Tuning a nanobody against a RelE/StbE family toxin

The target is a RelE/StbE family mRNA interferase toxin from a type II toxin-antitoxin system of an unclassified Parcubacteria group organism. The site combines its N-terminal strand with an adjoining helical face.

Target: MNIIVHPSFKKAYKKRIINNKKLAQKVDERVILFQTDPFHPLLKNHALTGKKQDQRAISATGDYRIVYAPLSDNRALLLDVGTHNQVY

Starting nanobody: DVQLVESGGGLVQPGGSLRLSCAASGRTSSIKIMGWFRQAPGKAREFVVAISRRGYTIDAVSLEGRFTISRDNAKNTVYLQINSLRPEDTAVYYCASNEDDGPLRFLFIESYDYWGQGTLVTVSS

The predicted pose of the binder on its target:
């Protein structure tokens, strides 16, 4: 799975994740797992509903989620990262 | 210590192509991620693309698939193929490397340990 990064994800990561070293390591580990096995049970990968029907979410650690849009050719566009309340 | 040397920049016409190279030397076995940034005149240095040792890539969405990174681990070299060049692609292109295996921190300039001197790409307007 190859990743494409939207500016919204980069902003969210910088604001919410990068300065907490332990959290950043766990989020990054889940991105590596996602690239290797996108539907690994630990990721709890699921479709979003309603207005976000083209998007999916994976679980990073604790309450943290990564939101992405699947693209053709085994690609994923990362859109958002944060706690459940921050991304939904 | 790791040294990075970029090459392949130059003047091209719109719609043309270039292939940039970045050769690493020194403690190359410690390199986990290699990537490309660019800096247009008067702009901040921005992330373009990165590649892991295993070949997984992370791209900026704004590049619209025109940029392809590849890695030759035997030569300790990464390549950046740039197609369908536009005047807004005019920039100094920098190679960078990191010994840390956290892929998302590679989006940020502060996360890279080693940098090349840059190679200029000019696309005539």
């Amino acid at each position: 799975m190859n990743i494409i990064v939207h500016p919204s994800f980069k902003k969210a990561y910088k604001k919410r994740i990068i300065n907490n070293k332990k959290l950043a390591q766990k989020v990054d580990e889940r991105v590596i797992l996602f690239q290797t096995d996108p539907f690994h049970p630990l990721l709890k990968n699921h479709a979003l509903t309603g207005k976000k029907q083209d998007q999916r979410a994976i679980s990073a650690t604790g309450d943290y989620r990564i939101v992405y849009a699947p693209l053709s050719d085994n690609r994923a566009l990362l859109l958002d990262v944060g706690t459940h309340n921050q991304v939904y | 210590d790791v040294q990075l040397v970029e090459s392949g920049g130059g003047l091209v016409q719109p719609g043309g192509s270039l292939r940039l190279s970045c050769a690493a030397s020194g403690r190359t076995s410690s390199i986990k991620i290699m990537g490309w940034f660019r800096q247009a005149p008067g702009k901040a240095r921005e992330f373009v693309v990165a590649i892991s040792r295993r070949g997984y890539t992370i791209d900026a969405v704004s590049l619209e698939g025109r940029f392809t990174i590849s890695r030759d681990n035997a030569k300790n070299t990464v390549y950046l193929q740039i197609n369908s060049l536009r005047p807004e692609d005019t920039a100094v292109y920098y190679c960078a490397s990191n010994e840390d295996d956290g892929p998302l921190r590679f989006l940020f300039i502060e996360s890279y340990d080693y940098w090349g001197q840059g190679t200029l790409v000019t696309v005539s307007s």

All structures and binding shifts here are computed, and none was checked by measurement. Numbering is sequential along each chain, with no antibody scheme.

Initially, binder T57 and D59 in CDR2 and framework V61 pair backbone to backbone with target I3 and V5. CDR3 covers the helices with P103, L104, R105, L107 and F108.

Step 1 makes P103S and F108S in CDR3, and the variant should bind far less tightly than the start. P103 rests on target D28, V31 and I32, and F108 on target K10, Y13, K14 and I18. The variant cannot be placed reliably, so lost nonpolar packing is only a likely explanation.

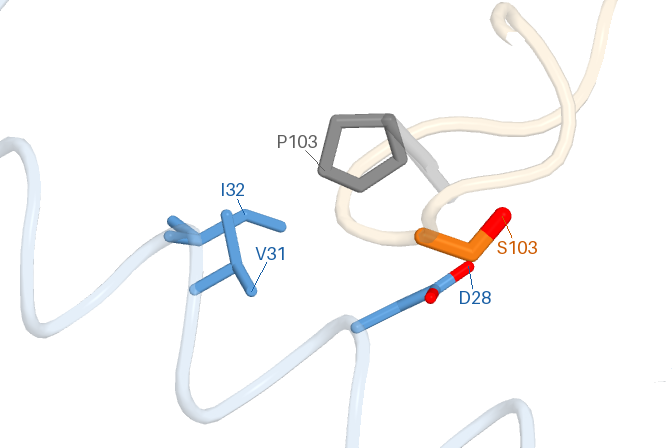
P103S overlaid on the earlier pose, with the old side chain gray, the new one orange and target D28, V31 and I32 blue. In every panel, a dashed line is a polar contact in that particular model; some don't hold up in repeat predictions, and the text doesn't count them.

Step 2 tries I58E in CDR2, and this binder is predicted to bind more weakly than the start. Isoleucine packs against target I3. The variant has no dependable pose, but a charge probably suits that nonpolar neighbor poorly.

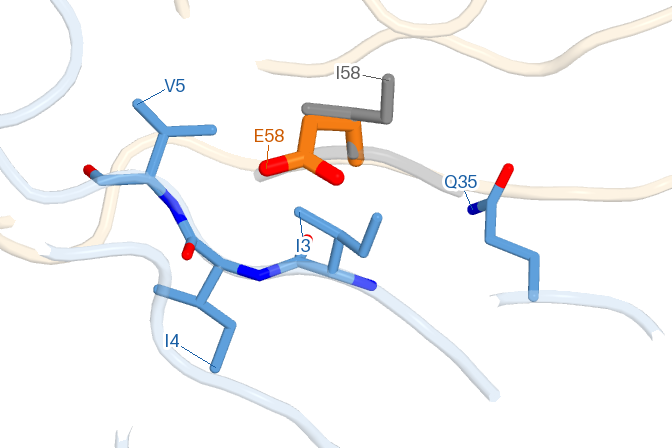
I58E overlaid on the earlier pose, near target I3, I4, V5 and Q35.

Step 3 is D59L in CDR2, and predicted affinity is up. Leucine keeps the backbone hydrogen bonds to target I3 and V5 and adds packing on I4, a plausible source of the gain. Binder E64 also gains a salt bridge to target R75, and binder L107 reaches target F9. This becomes the current lead.

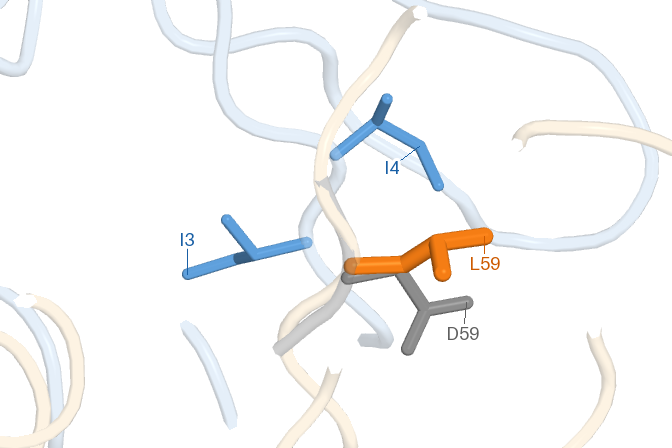
D59L beside target I3 and I4.

With G102A in step 4, modelled binding goes up. Both residues only graze target D28, while binder P103 and L107 lose packing on target D28 and F9, respectively. The contacts don't explain the gain, though alanine may stiffen CDR3. The change is kept.

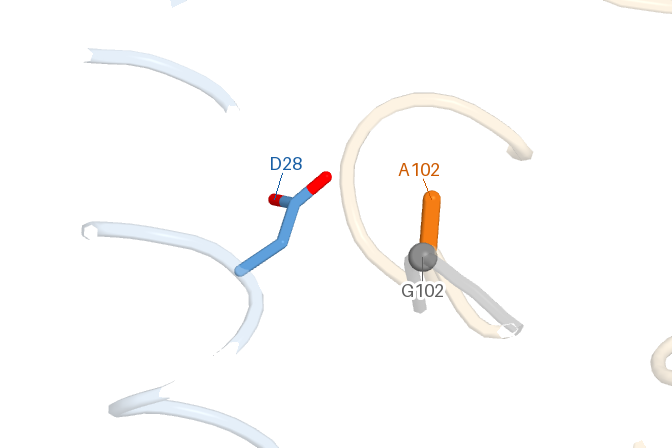
G102A beside target D28.

In step 5, with L104F and L107Y, the expected bond is far weaker than in the current lead. Position 104 keeps target F9, Y13 and V31 but trades D28 for L78. Position 107 stays on target V5, with packing replacing its backbone hydrogen bond to target K10. The rings may be too bulky, though their effects aren't separated.

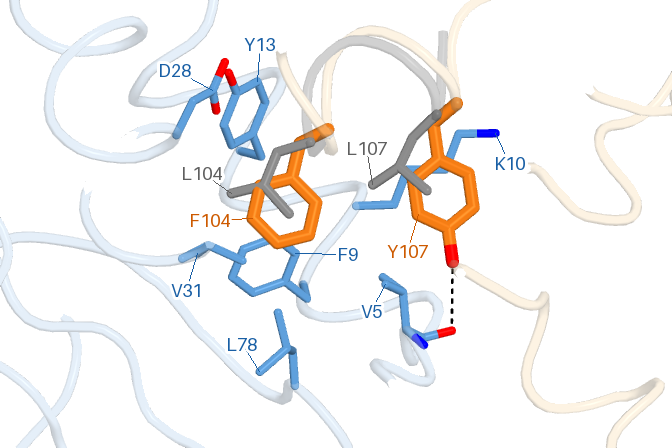
L104F and L107Y among target V5, F9, K10, Y13, D28, V31 and L78.

Step 6, L107S with F108S, should bind far less tightly than the current lead. Position 107 loses target V5 and its hydrogen bond to K10, which it now only brushes, while 108 lets go of its whole patch. Serines seem too small and polar for this surface.

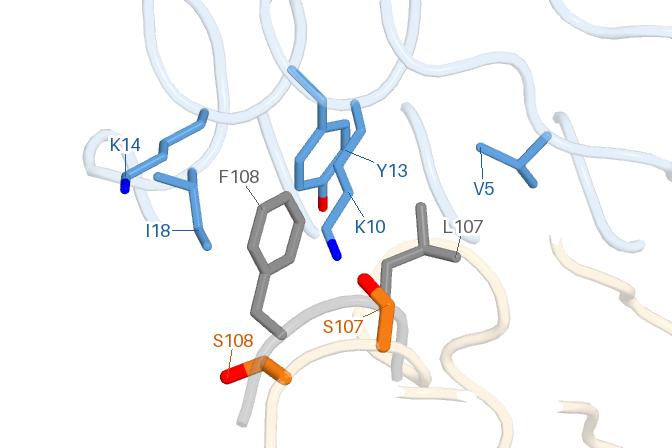
L107S and F108S with target V5, K10, Y13, K14 and I18.

Step 7 tests Y56N in CDR2, which is predicted to bind more weakly than the current lead. Tyrosine lies against target Q35 and T36, whereas asparagine keeps only Q35, suggesting that the ring's breadth matters.

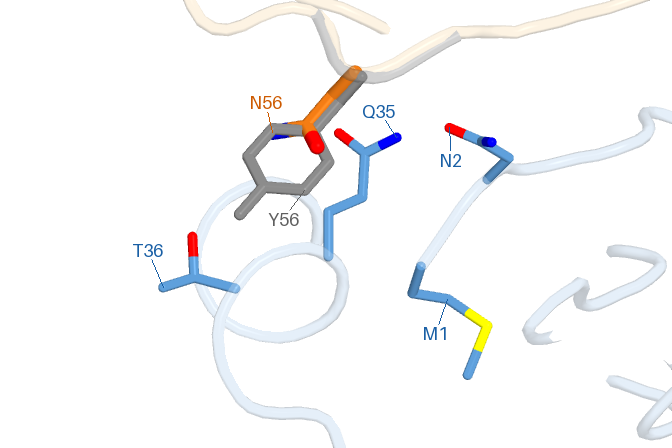
Y56N near target M1, N2, Q35 and T36.

Step 8 combines Y56R and L104N, and predicted affinity is sharply down. Arginine keeps target Q35 but swaps T36 for I32. Asparagine hydrogen bonds to target D28 but loses V31, and binder T57 loses its backbone bond to target N2. Burying a polar amide may be costly, but either change could be responsible.

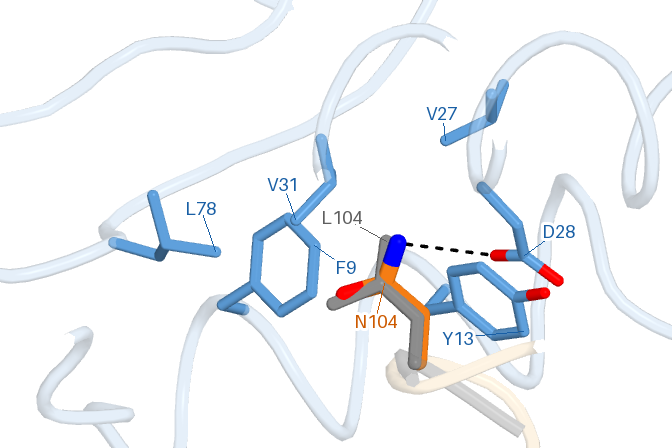
L104N among target F9, Y13, V27, D28, V31 and L78.

With P103Y in step 9, computed binding goes far down. Tyrosine keeps proline's contacts with target V31 and I32 and adds packing and hydrogen bonds at D28 and Q35. However, binder R105 loses its salt bridge to target D28. The new contacts probably cannot repay that loss and the loss of proline's rigidity.

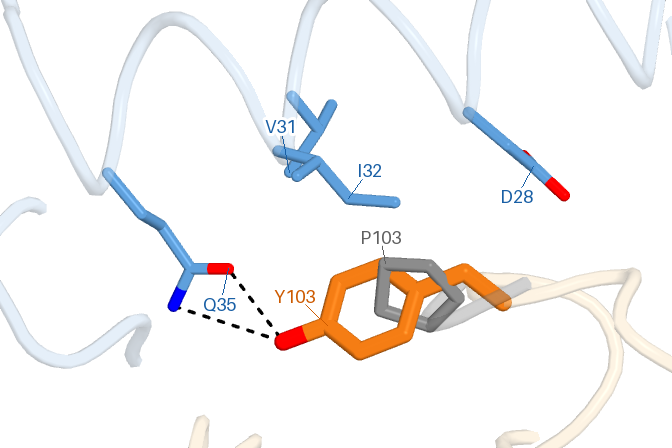
P103Y against target D28, V31, I32 and Q35.

In step 10, with L107F alone, the modelled bond is far weaker than in the current lead. The ring touches target V5, F9 and K10, but the backbone hydrogen bond to K10 disappears, and binder L104 comes off target D28. As with tyrosine, extra bulk may displace the loop.

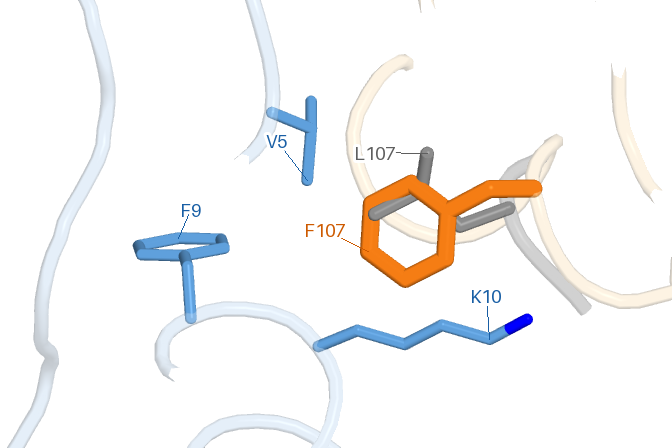
L107F against target V5, F9 and K10.

Step 11, Y56V with L59F, should bind far less tightly than the current lead. Valine only skims target I32 and Q35, and phenylalanine keeps its backbone bonds but loses target I4. Between them, binder T57 loses its hydrogen bonds to target N2 and I3, suggesting that the strand pairing frays.

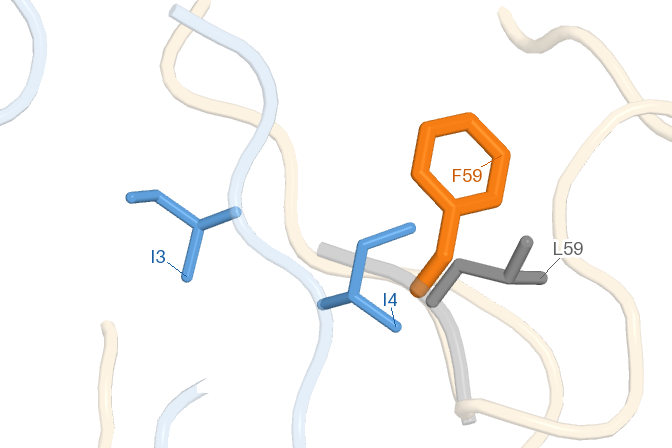
L59F beside target I3 and I4.

Step 12 evaluates R105Y in CDR3, and this binder is expected to bind more weakly than the current lead. Arginine's packing on target Y13 and salt bridge to D28 give way to packing on I18 and a backbone bond to D28. Binder L107 also loses its bond to target K10. The missing charge pair may contribute.

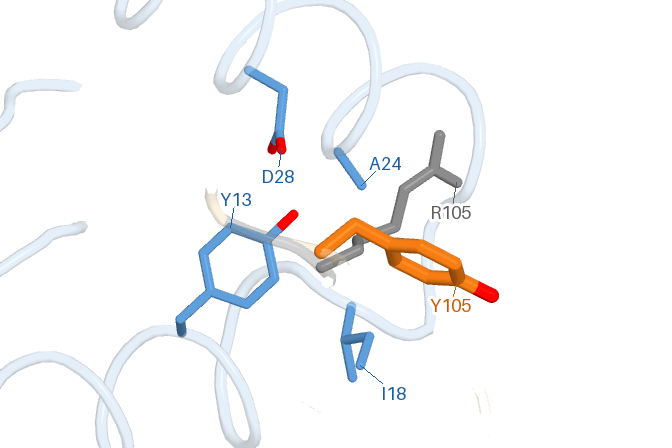
R105Y near target Y13, I18, A24 and D28.

Step 13 pairs Y56W with I58V, and predicted affinity is about flat. Tryptophan keeps target Q35 and exchanges T36 for M1, while valine still sits on target I3. Retaining a ring and a branched side chain appears tolerable, but the current lead stays.

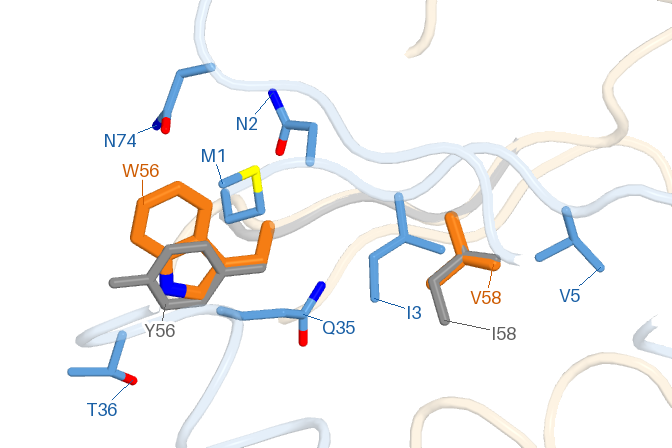
Y56W and I58V near target M1, I3, Q35 and T36.

With D101T and F108M in step 14, modelled binding goes down. CDR3 position 101 still hardly meets target I32, and methionine reaches the same residues as phenylalanine. Yet binder L104, R105 and L107 lose contacts with target D28, Y13 and K10, respectively. A flexible chain may brace the loop less well than a ring, though D101T could contribute.

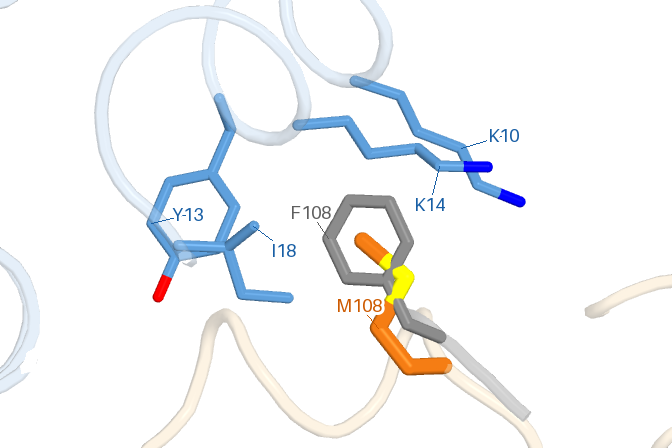
F108M against target K10, Y13, K14 and I18.

In step 15, with I58T and S111G, the predicted bond is stronger than in the current lead. Threonine, branched like isoleucine, stays on target I3, and CDR3 position 111 has no lasting target contact either way. Binder L107 regains target F9, which may help, but neither change can be credited alone. Both carry forward.

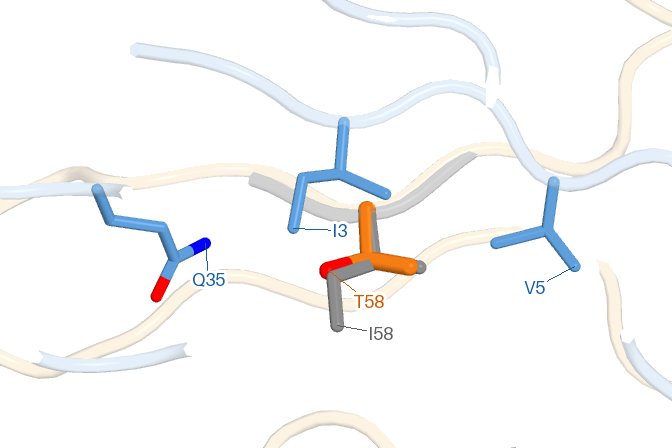
I58T near target I3, V5 and Q35.

Step 16, L59E with F106A, should bind more tightly than the current lead. Glutamate preserves the backbone bonds and the packing on target I4, so reach may matter more here than hydrophobicity. CDR3 position 106 makes no stable target contact before or after. Binder P103 regains target D28, while binder E64 loses its salt bridge to target R75. These contacts don't settle the cause, and both changes are kept.

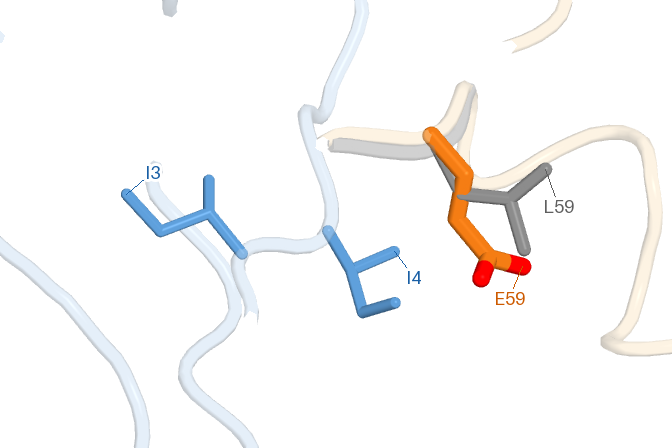
L59E beside target I3 and I4.

The best design is the one from step 16, with I58T, D59E, G102A, F106A and S111G relative to the start. It is predicted to bind far better than the start, with a confidently modelled interface.

Final nanobody: DVQLVESGGGLVQPGGSLRLSCAASGRTSSIKIMGWFRQAPGKAREFVVAISRRGYTTEAVSLEGRFTISRDNAKNTVYLQINSLRPEDTAVYYCASNEDDAPLRALFIEGYDYWGQGTLVTVSS

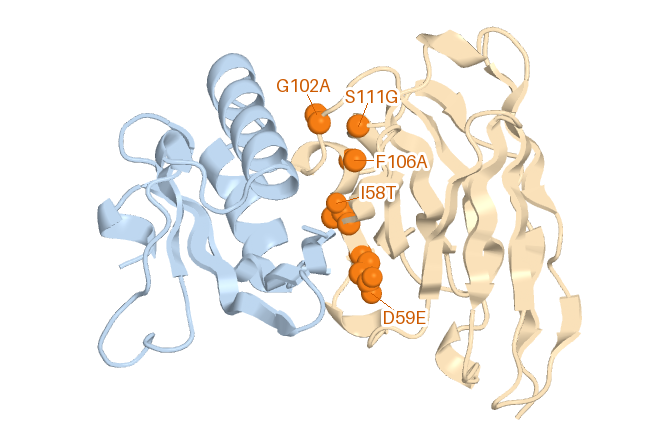
The final complex, with the target pale blue, the binder pale orange and side chains that differ from the start as orange spheres.

Along the target's strand, the predictions favor intact backbone pairing through binder positions 57, 59 and 61. Around it, they prefer an aromatic at 56, an uncharged, beta-branched residue at 58, and a side chain at 59 that reaches target I4, such as leucine or glutamate.

On the helices, they favor alanine at binder position 102, proline at 103, leucines at 104 and 107, and phenylalanine at 108. Arginine is preferred to tyrosine at 105, although in the final model it meets target D28 through a backbone bond instead of a salt bridge. Small residues at 106 and 111 are compatible with predicted gains, but like the preferences at 104 and 108, that rests on paired changes. The predictions argue against glutamate at 58, serines across the CDR3 packing positions, and aromatic rings at 103 or 107, even when those rings add contacts.